Nanobody design against YoeB

The target is the putative bacterial mRNA interferase YoeB.

Target sequence: MKLVWTLSSWDDYEFWQRTDARMVEKINDLIRNAKRTPFAGLGKPEPLKGDMAGYWSRRITAEHRFVYRVSGSGSEQRLEVIQCRFHYQ

Starting nanobody, numbered sequentially rather than by an antibody scheme: QVQLVESGGGLVRTGGSLRLSCAASGSISSHYFFKWYRQAPGLQREWIATIFSDDMTGYASSVEGRFTGSRENEETVYLYLNNLEPEDTAVYYCEVHDYRGNTRYWGQGTQVTVSS

All structures and binding outcomes here are computed predictions, not measurements.

Round 1. The mutations are p.Phe52Leu + p.Tyr99Gly. The nanobody's Phe52 (CDR2) rests against target Met52, Tyr55 and Ile82, while its Tyr99 (CDR3) hydrogen-bonds to target Asp12 and the Ser8 backbone and contacts Gln83 and Phe86. The variant ranks far lower than the starting design, which is kept. No reliable complex emerges, probably because two well-connected rings are removed at once.

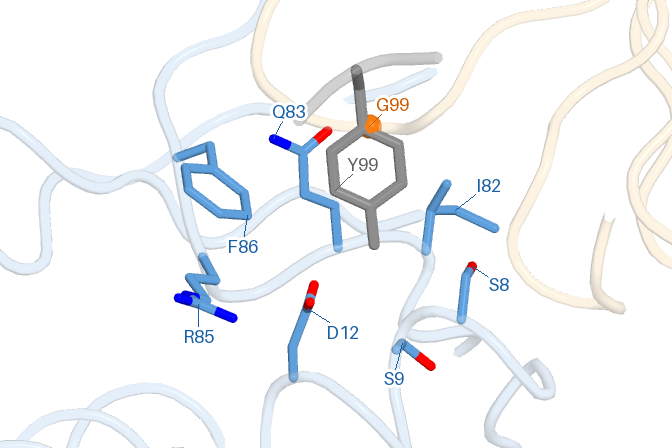
p.Tyr99Gly overlaid on the earlier pose near target Ser8, Asp12, Gln83 and Phe86, with the old side chain gray, the new residue orange and the target blue. These views use one predicted model apiece and draw its polar contacts as dashes; the description keeps to bonds found in a majority of the models.

Round 2. In p.Phe33Trp + p.Thr57Ile, the outgoing Phe33 (CDR1) touches target Ile82, and Thr57 (CDR2) bonds through its backbone to target Arg69. The pair is computed to be favorable and is carried forward. Trp33 reaches target Met52, Gln83 and Tyr88, and Ile57 keeps the backbone bond. The larger ring plausibly covers more surface, though either mutation could contribute.

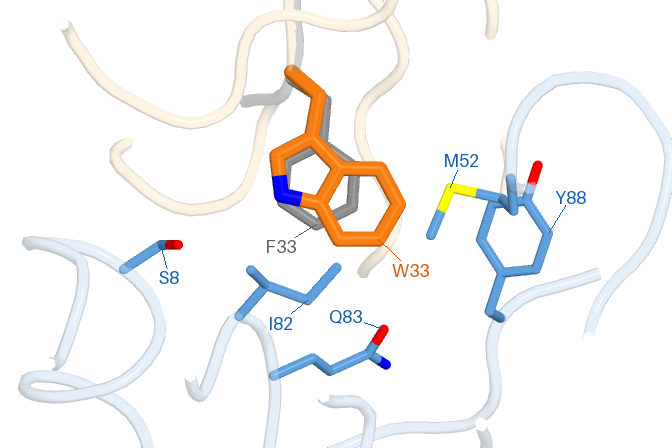
p.Phe33Trp with target Met52, Ile82, Gln83 and Tyr88.

Round 3. p.Ser53Phe + p.Arg100Lys replaces a CDR2 serine that grazes target Thr6 and a CDR3 arginine lying against target Phe86. Binding is predicted to be much weaker, and both mutations are dropped. Phe53 meets target Leu7, and Lys100 keeps Phe86 but sits near the like charge of target Arg85. The nanobody shifts, losing contacts from its His31, Trp47 and Thr50. Added bulk or charge repulsion may be responsible.

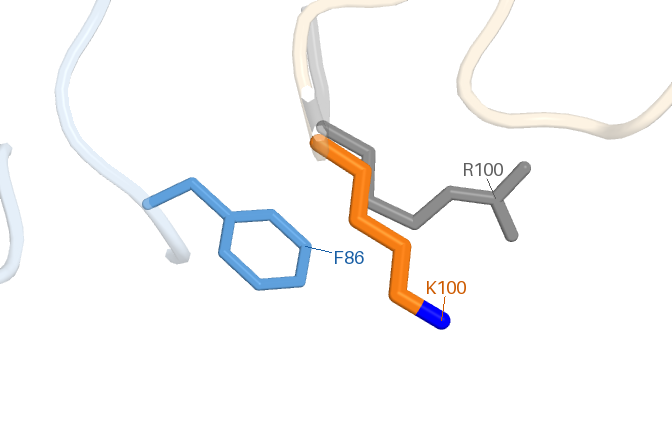
p.Arg100Lys beside target Phe86.

Round 4. p.Tyr99Trp + p.Asn102Phe alters two CDR3 residues: Tyr99, bonded to target Asp12, and Asn102, which touches target Gln89. This ranks far below the best design so far and is set aside. The binding geometry is uncertain. Tryptophan lacks the tyrosine hydroxyl, and the two larger rings may not fit.

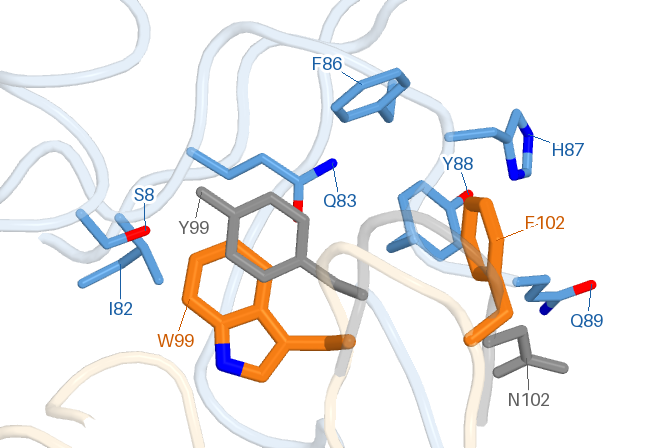
p.Tyr99Trp + p.Asn102Phe near target Ser8, Gln83, Phe86 and Gln89.

Round 5. p.Tyr99Trp + p.Arg100Pro changes neighbors that both contact target Phe86. The result is computed to be strongly unfavorable and is discarded. Again no dependable pose is found. Tryptophan is common to this round and the previous one, making it a suspect, but proline could also distort the loop.

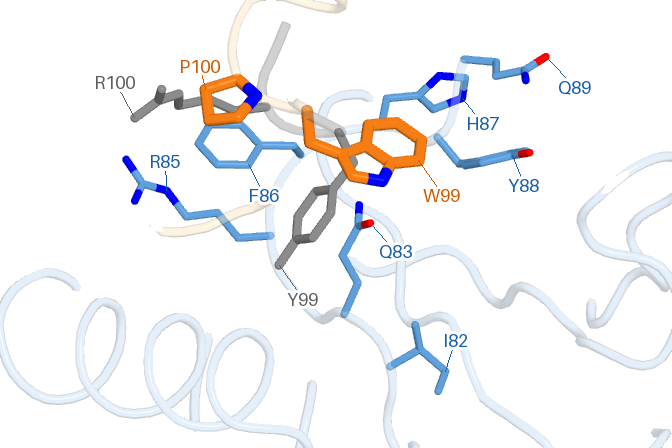
p.Tyr99Trp + p.Arg100Pro near target Gln83, Arg85 and Phe86.

Round 6. With p.His97Tyr + p.Tyr99Arg, the residues replaced are His97 (CDR3), against target Tyr88, and Tyr99, against target Ser8, Asp12, Gln83 and Phe86. The variant is predicted to bind more tightly and becomes the best design so far. Tyr97 retains Tyr88. Arg99 forms a salt bridge with Asp12, hydrogen-bonds to Gln83 and the target's Arg85 backbone, and still lies on Phe86. A long, positive hydrogen-bond donor seems to suit this site, although Tyr97 may share the credit. The nanobody's His31 trades its Asp12 bond for bonds to the target backbone at Leu7 and Ser8, and its Ser30 loses a bond to target Asp11.

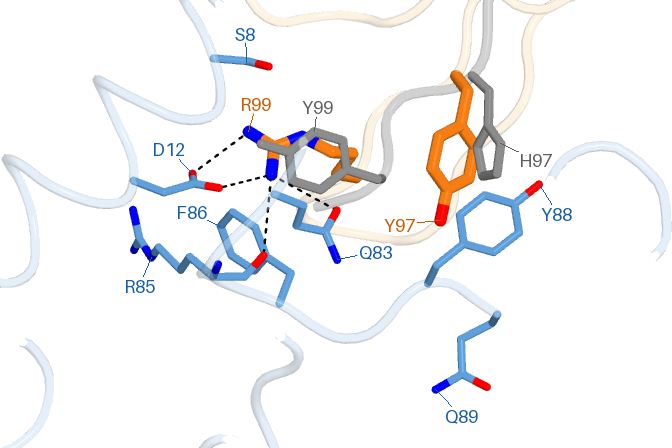
p.His97Tyr + p.Tyr99Arg with target Asp12, Gln83, Arg85, Phe86 and Tyr88.

Round 7. p.Ser53Asn + p.Arg100Val revisits the serine at the edge of target Thr6 and the arginine on target Phe86. It ranks lower and is not kept. Asn53 bonds to the target's Leu7 backbone, Val100 still touches Phe86, and Trp33 gains a bond to target Ser8. However, the nanobody's His31 loses its bonds to Leu7 and Ser8, a cost that may outweigh the gains.

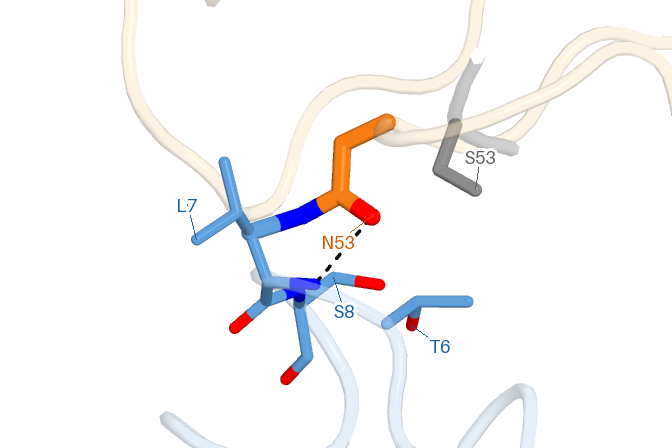
p.Ser53Asn beside target Thr6, Leu7 and Ser8.

Round 8. p.Arg99His + p.Arg104Glu exchanges two CDR3 arginines. Arg99 pairs with target Asp12, while Arg104 pairs with target Asp51 and bonds to Tyr88 and the Gln89 backbone. Much weaker binding is predicted, so both arginines stay. The model finds no convincing placement. Histidine is short and mostly neutral, and glutamate would be expected to repel Asp51.

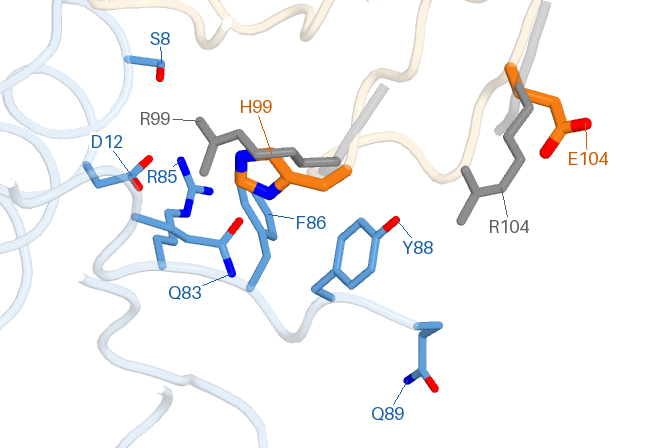
p.Arg99His + p.Arg104Glu overlaid on the earlier pose near target Asp12, Gln83, Phe86 and Tyr88.

Round 9. p.Arg99Asn + p.Asn102Leu acts on the partners of target Asp12 and Gln89, respectively. The design ranks far lower and is dropped. Leu102 still touches Gln89, but Asn99 keeps only the bond to target Gln83, probably lacking the reach and charge for the rest. The nanobody also loses Arg104's salt bridge and His31's bonds to the target backbone.

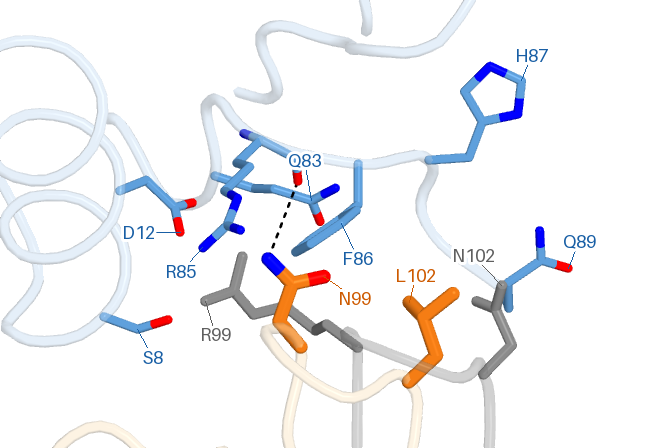
p.Arg99Asn + p.Asn102Leu with target Asp12, Gln83, Phe86 and Gln89.

Round 10. In p.Phe52Asp + p.Tyr97Ser, the original rings sit on target Met52, Tyr55 and Ile82 (Phe52) and target Tyr88 (Tyr97). These mutations are computed to be highly unfavorable, and neither is retained. The complex is poorly defined. Small polar residues likely cannot replace the ring packing, and burying aspartate against a nonpolar patch is costly.

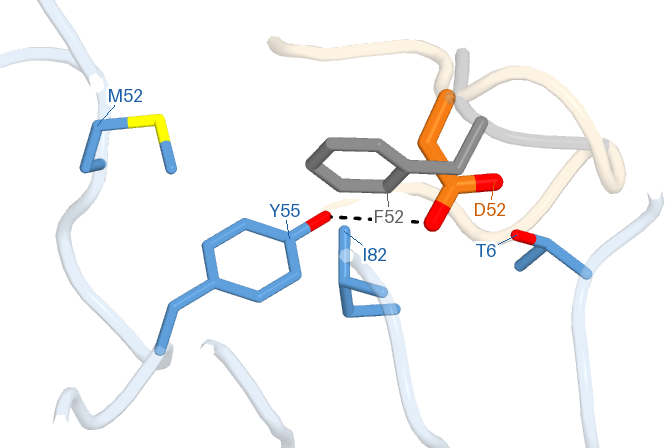
p.Phe52Asp near target Met52, Tyr55 and Ile82.

Round 11. p.Phe52Tyr + p.Gly101Thr adds a hydroxyl to the ring on target Met52, Tyr55 and Ile82, and replaces a CDR3 glycine with no lasting target contact. The variant ranks higher, and both mutations are adopted. Tyr52 keeps Tyr55 and Ile82, while Thr101 stays clear of the target. The nanobody's Ser30 now rests on target Ser8 and Asp11, and its His31 moves from target Leu7 to Phe86. The mutated residues' own contacts do not explain the gain.

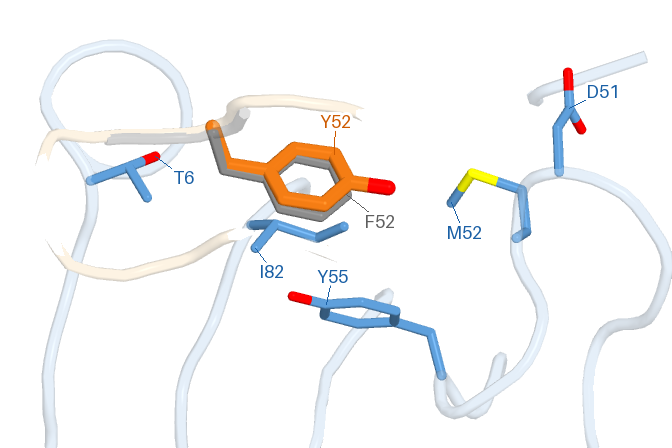
p.Phe52Tyr with target Met52, Tyr55 and Ile82.

Round 12. p.Met56Asn + p.Tyr97Val changes Met56 (CDR2), which spans target Val4, Thr6 and Glu80, and Tyr97, on target Tyr88. The pair is predicted to bind far more weakly and is discarded. No trustworthy pose results. Both replacements are shorter and presumably leave those surfaces uncovered.

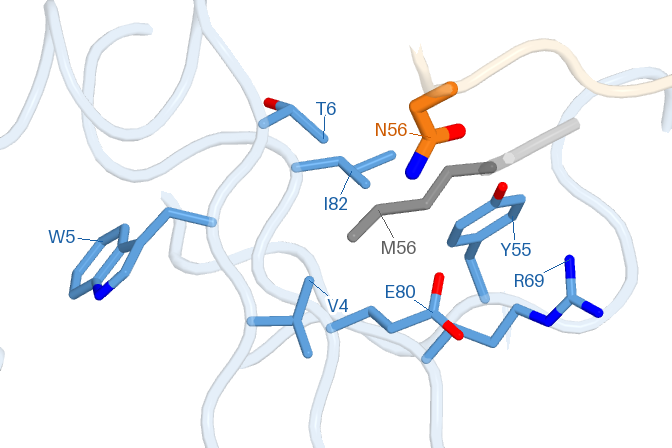
p.Met56Asn near target Val4, Thr6 and Glu80.

Round 13. p.Tyr52Lys + p.Met56Ala replaces the CDR2 residues covering target Tyr55 and Ile82, and Val4, Thr6 and Glu80, respectively. It ranks much lower, leaving the best design so far unchanged. Its placement is unresolved, perhaps because lysine brings charge to a nonpolar patch while alanine leaves a gap.

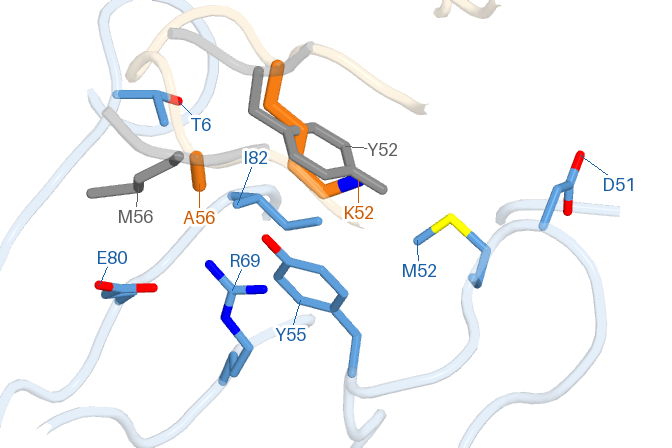
p.Tyr52Lys + p.Met56Ala overlaid on the earlier pose near target Thr6, Tyr55, Glu80 and Ile82.

Round 14. For p.Met56His + p.Arg99Ile, the contacts at stake are Met56's with target Val4, Thr6 and Glu80 and Arg99's network around target Asp12. The combination is computed to be very unfavorable and is not kept. No stable arrangement is predicted. Isoleucine cannot make arginine's polar bonds, and histidine may fit less well than flexible methionine.

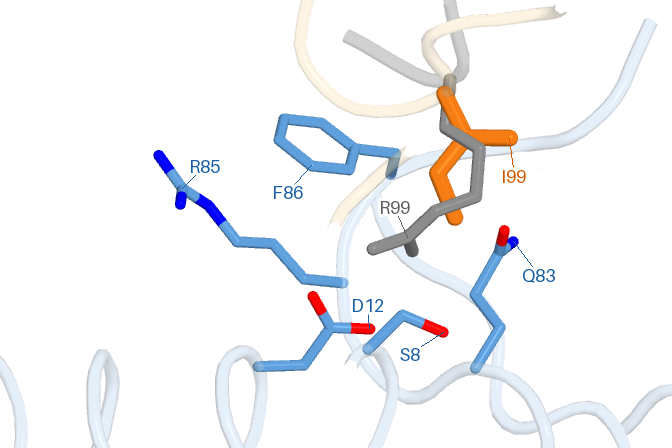
p.Arg99Ile overlaid on the earlier pose near target Asp12, Gln83, Arg85 and Phe86.

Round 15. p.Tyr52His + p.Arg104Gly swaps the ring on target Tyr55 and Ile82 and the arginine bonded to target Asp51 and Tyr88. Predicted binding is far weaker, and the variant is set aside. His52 still covers Tyr55 and Ile82 and adds target Met52. Gly104 makes no lasting contact, and framework Tyr37 also loses its bond to Asp51, so reduced pairing with that aspartate is the likelier cause.

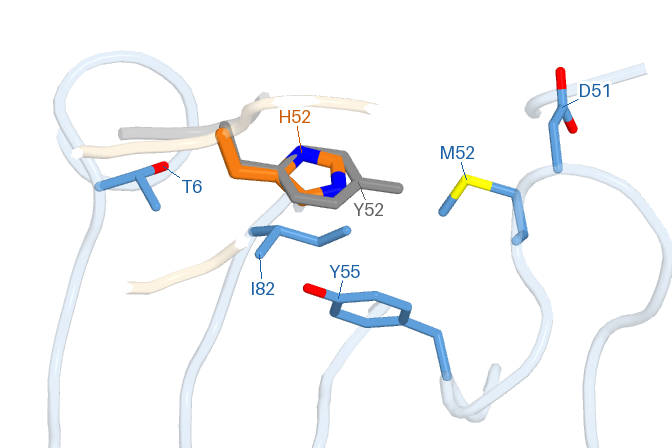
p.Tyr52His with target Met52, Tyr55 and Ile82.

Round 16. p.His31Tyr + p.Arg104Gly combines a change at His31 (CDR1), on target Phe86, with removal of the same Asp51 salt bridge. This ranks far lower and is dropped. Tyr31 keeps Phe86, Gly104 offers no contact, and Arg99 loses its bond to target Gln83. Two large losses sharing Gly104 suggest that the arginine matters, though it is never changed alone.

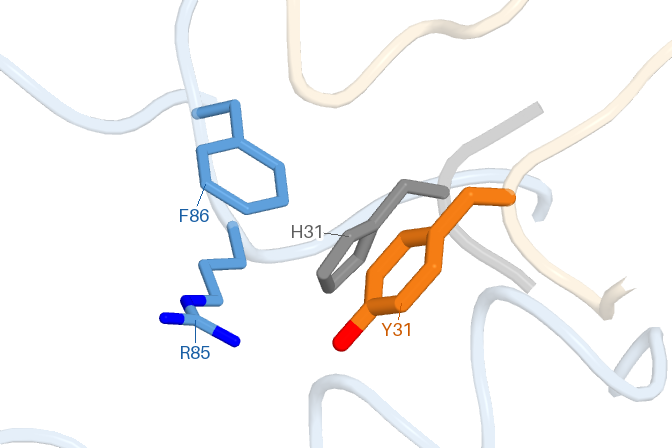
p.His31Tyr beside target Arg85 and Phe86.

Round 17. p.Arg99Asn + p.Arg104Trp replaces the arginines paired with target Asp12 and Asp51. The outcome is computed to be strongly unfavorable, and the arginines remain. No credible complex forms in the model, likely because neither neutral replacement can supply a salt bridge.

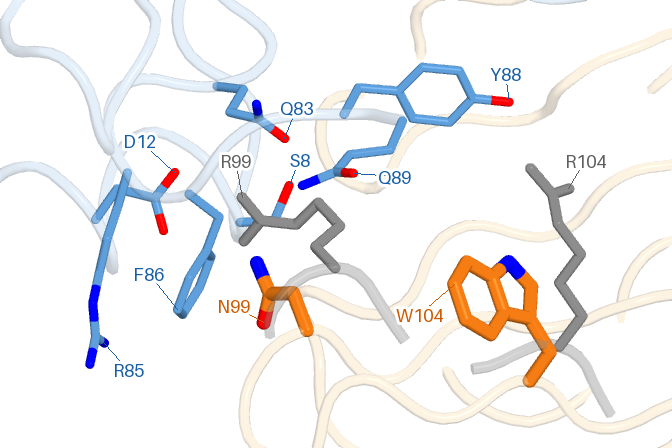
p.Arg99Asn + p.Arg104Trp overlaid on the earlier pose near target Asp12, Gln83, Phe86 and Tyr88.

Round 18. p.Phe34Met + p.Thr103Glu changes a CDR1 and a CDR3 residue, neither in sustained contact with the target. The variant ranks higher and is carried forward. The new residues stay off the target too, so contacts give no explanation. An effect on loop shape is possible.

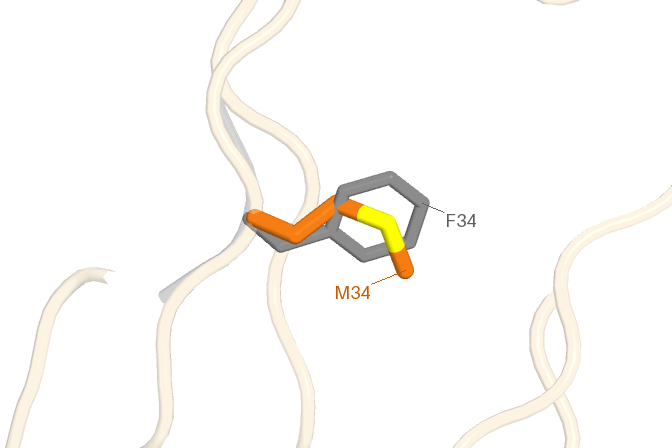
p.Phe34Met, with no target residue close enough to be drawn.

The best design overall comes from round 18 and carries p.Phe33Trp + p.Phe34Met + p.Phe52Tyr + p.Thr57Ile + p.His97Tyr + p.Tyr99Arg + p.Gly101Thr + p.Thr103Glu. It ranks far above the start, with a confidently predicted interface.

Final sequence: QVQLVESGGGLVRTGGSLRLSCAASGSISSHYWMKWYRQAPGLQREWIATIYSDDMIGYASSVEGRFTGSRENEETVYLYLNNLEPEDTAVYYCEVYDRRTNERYWGQGTQVTVSS

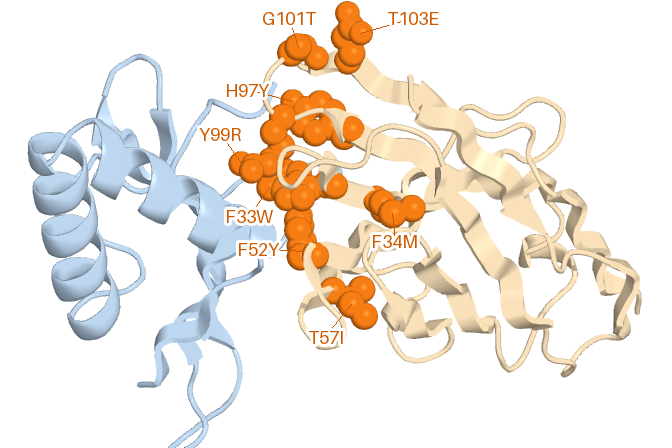
The whole final complex, with the target pale blue, the nanobody pale orange and side chains that differ from the start as orange spheres.

Because mutations come in pairs, preferences at single positions are inferences. The predictions favor long, positive side chains facing the target's aspartates: Arg99 at Asp12, and Arg104 at Asp51, which the nanobody's Lys35 and Tyr37 also engage. They favor aromatic cover from Trp33 on target Met52, Ile82, Gln83 and Tyr88, from Tyr52 on target Tyr55 and Ile82, and from Tyr97 on target Tyr88. Flexible, nonpolar Met56 suits the target strands around Val4 and Glu80, beside the salt bridge from nanobody Asp55 to target Arg78.

The predictions disfavor giving up either arginine, placing charge at nanobody position 52, replacing Met56 with small or polar residues, or shrinking Tyr97. Enlarging Ser53 while replacing Arg100 also ranks lower in both forms tried.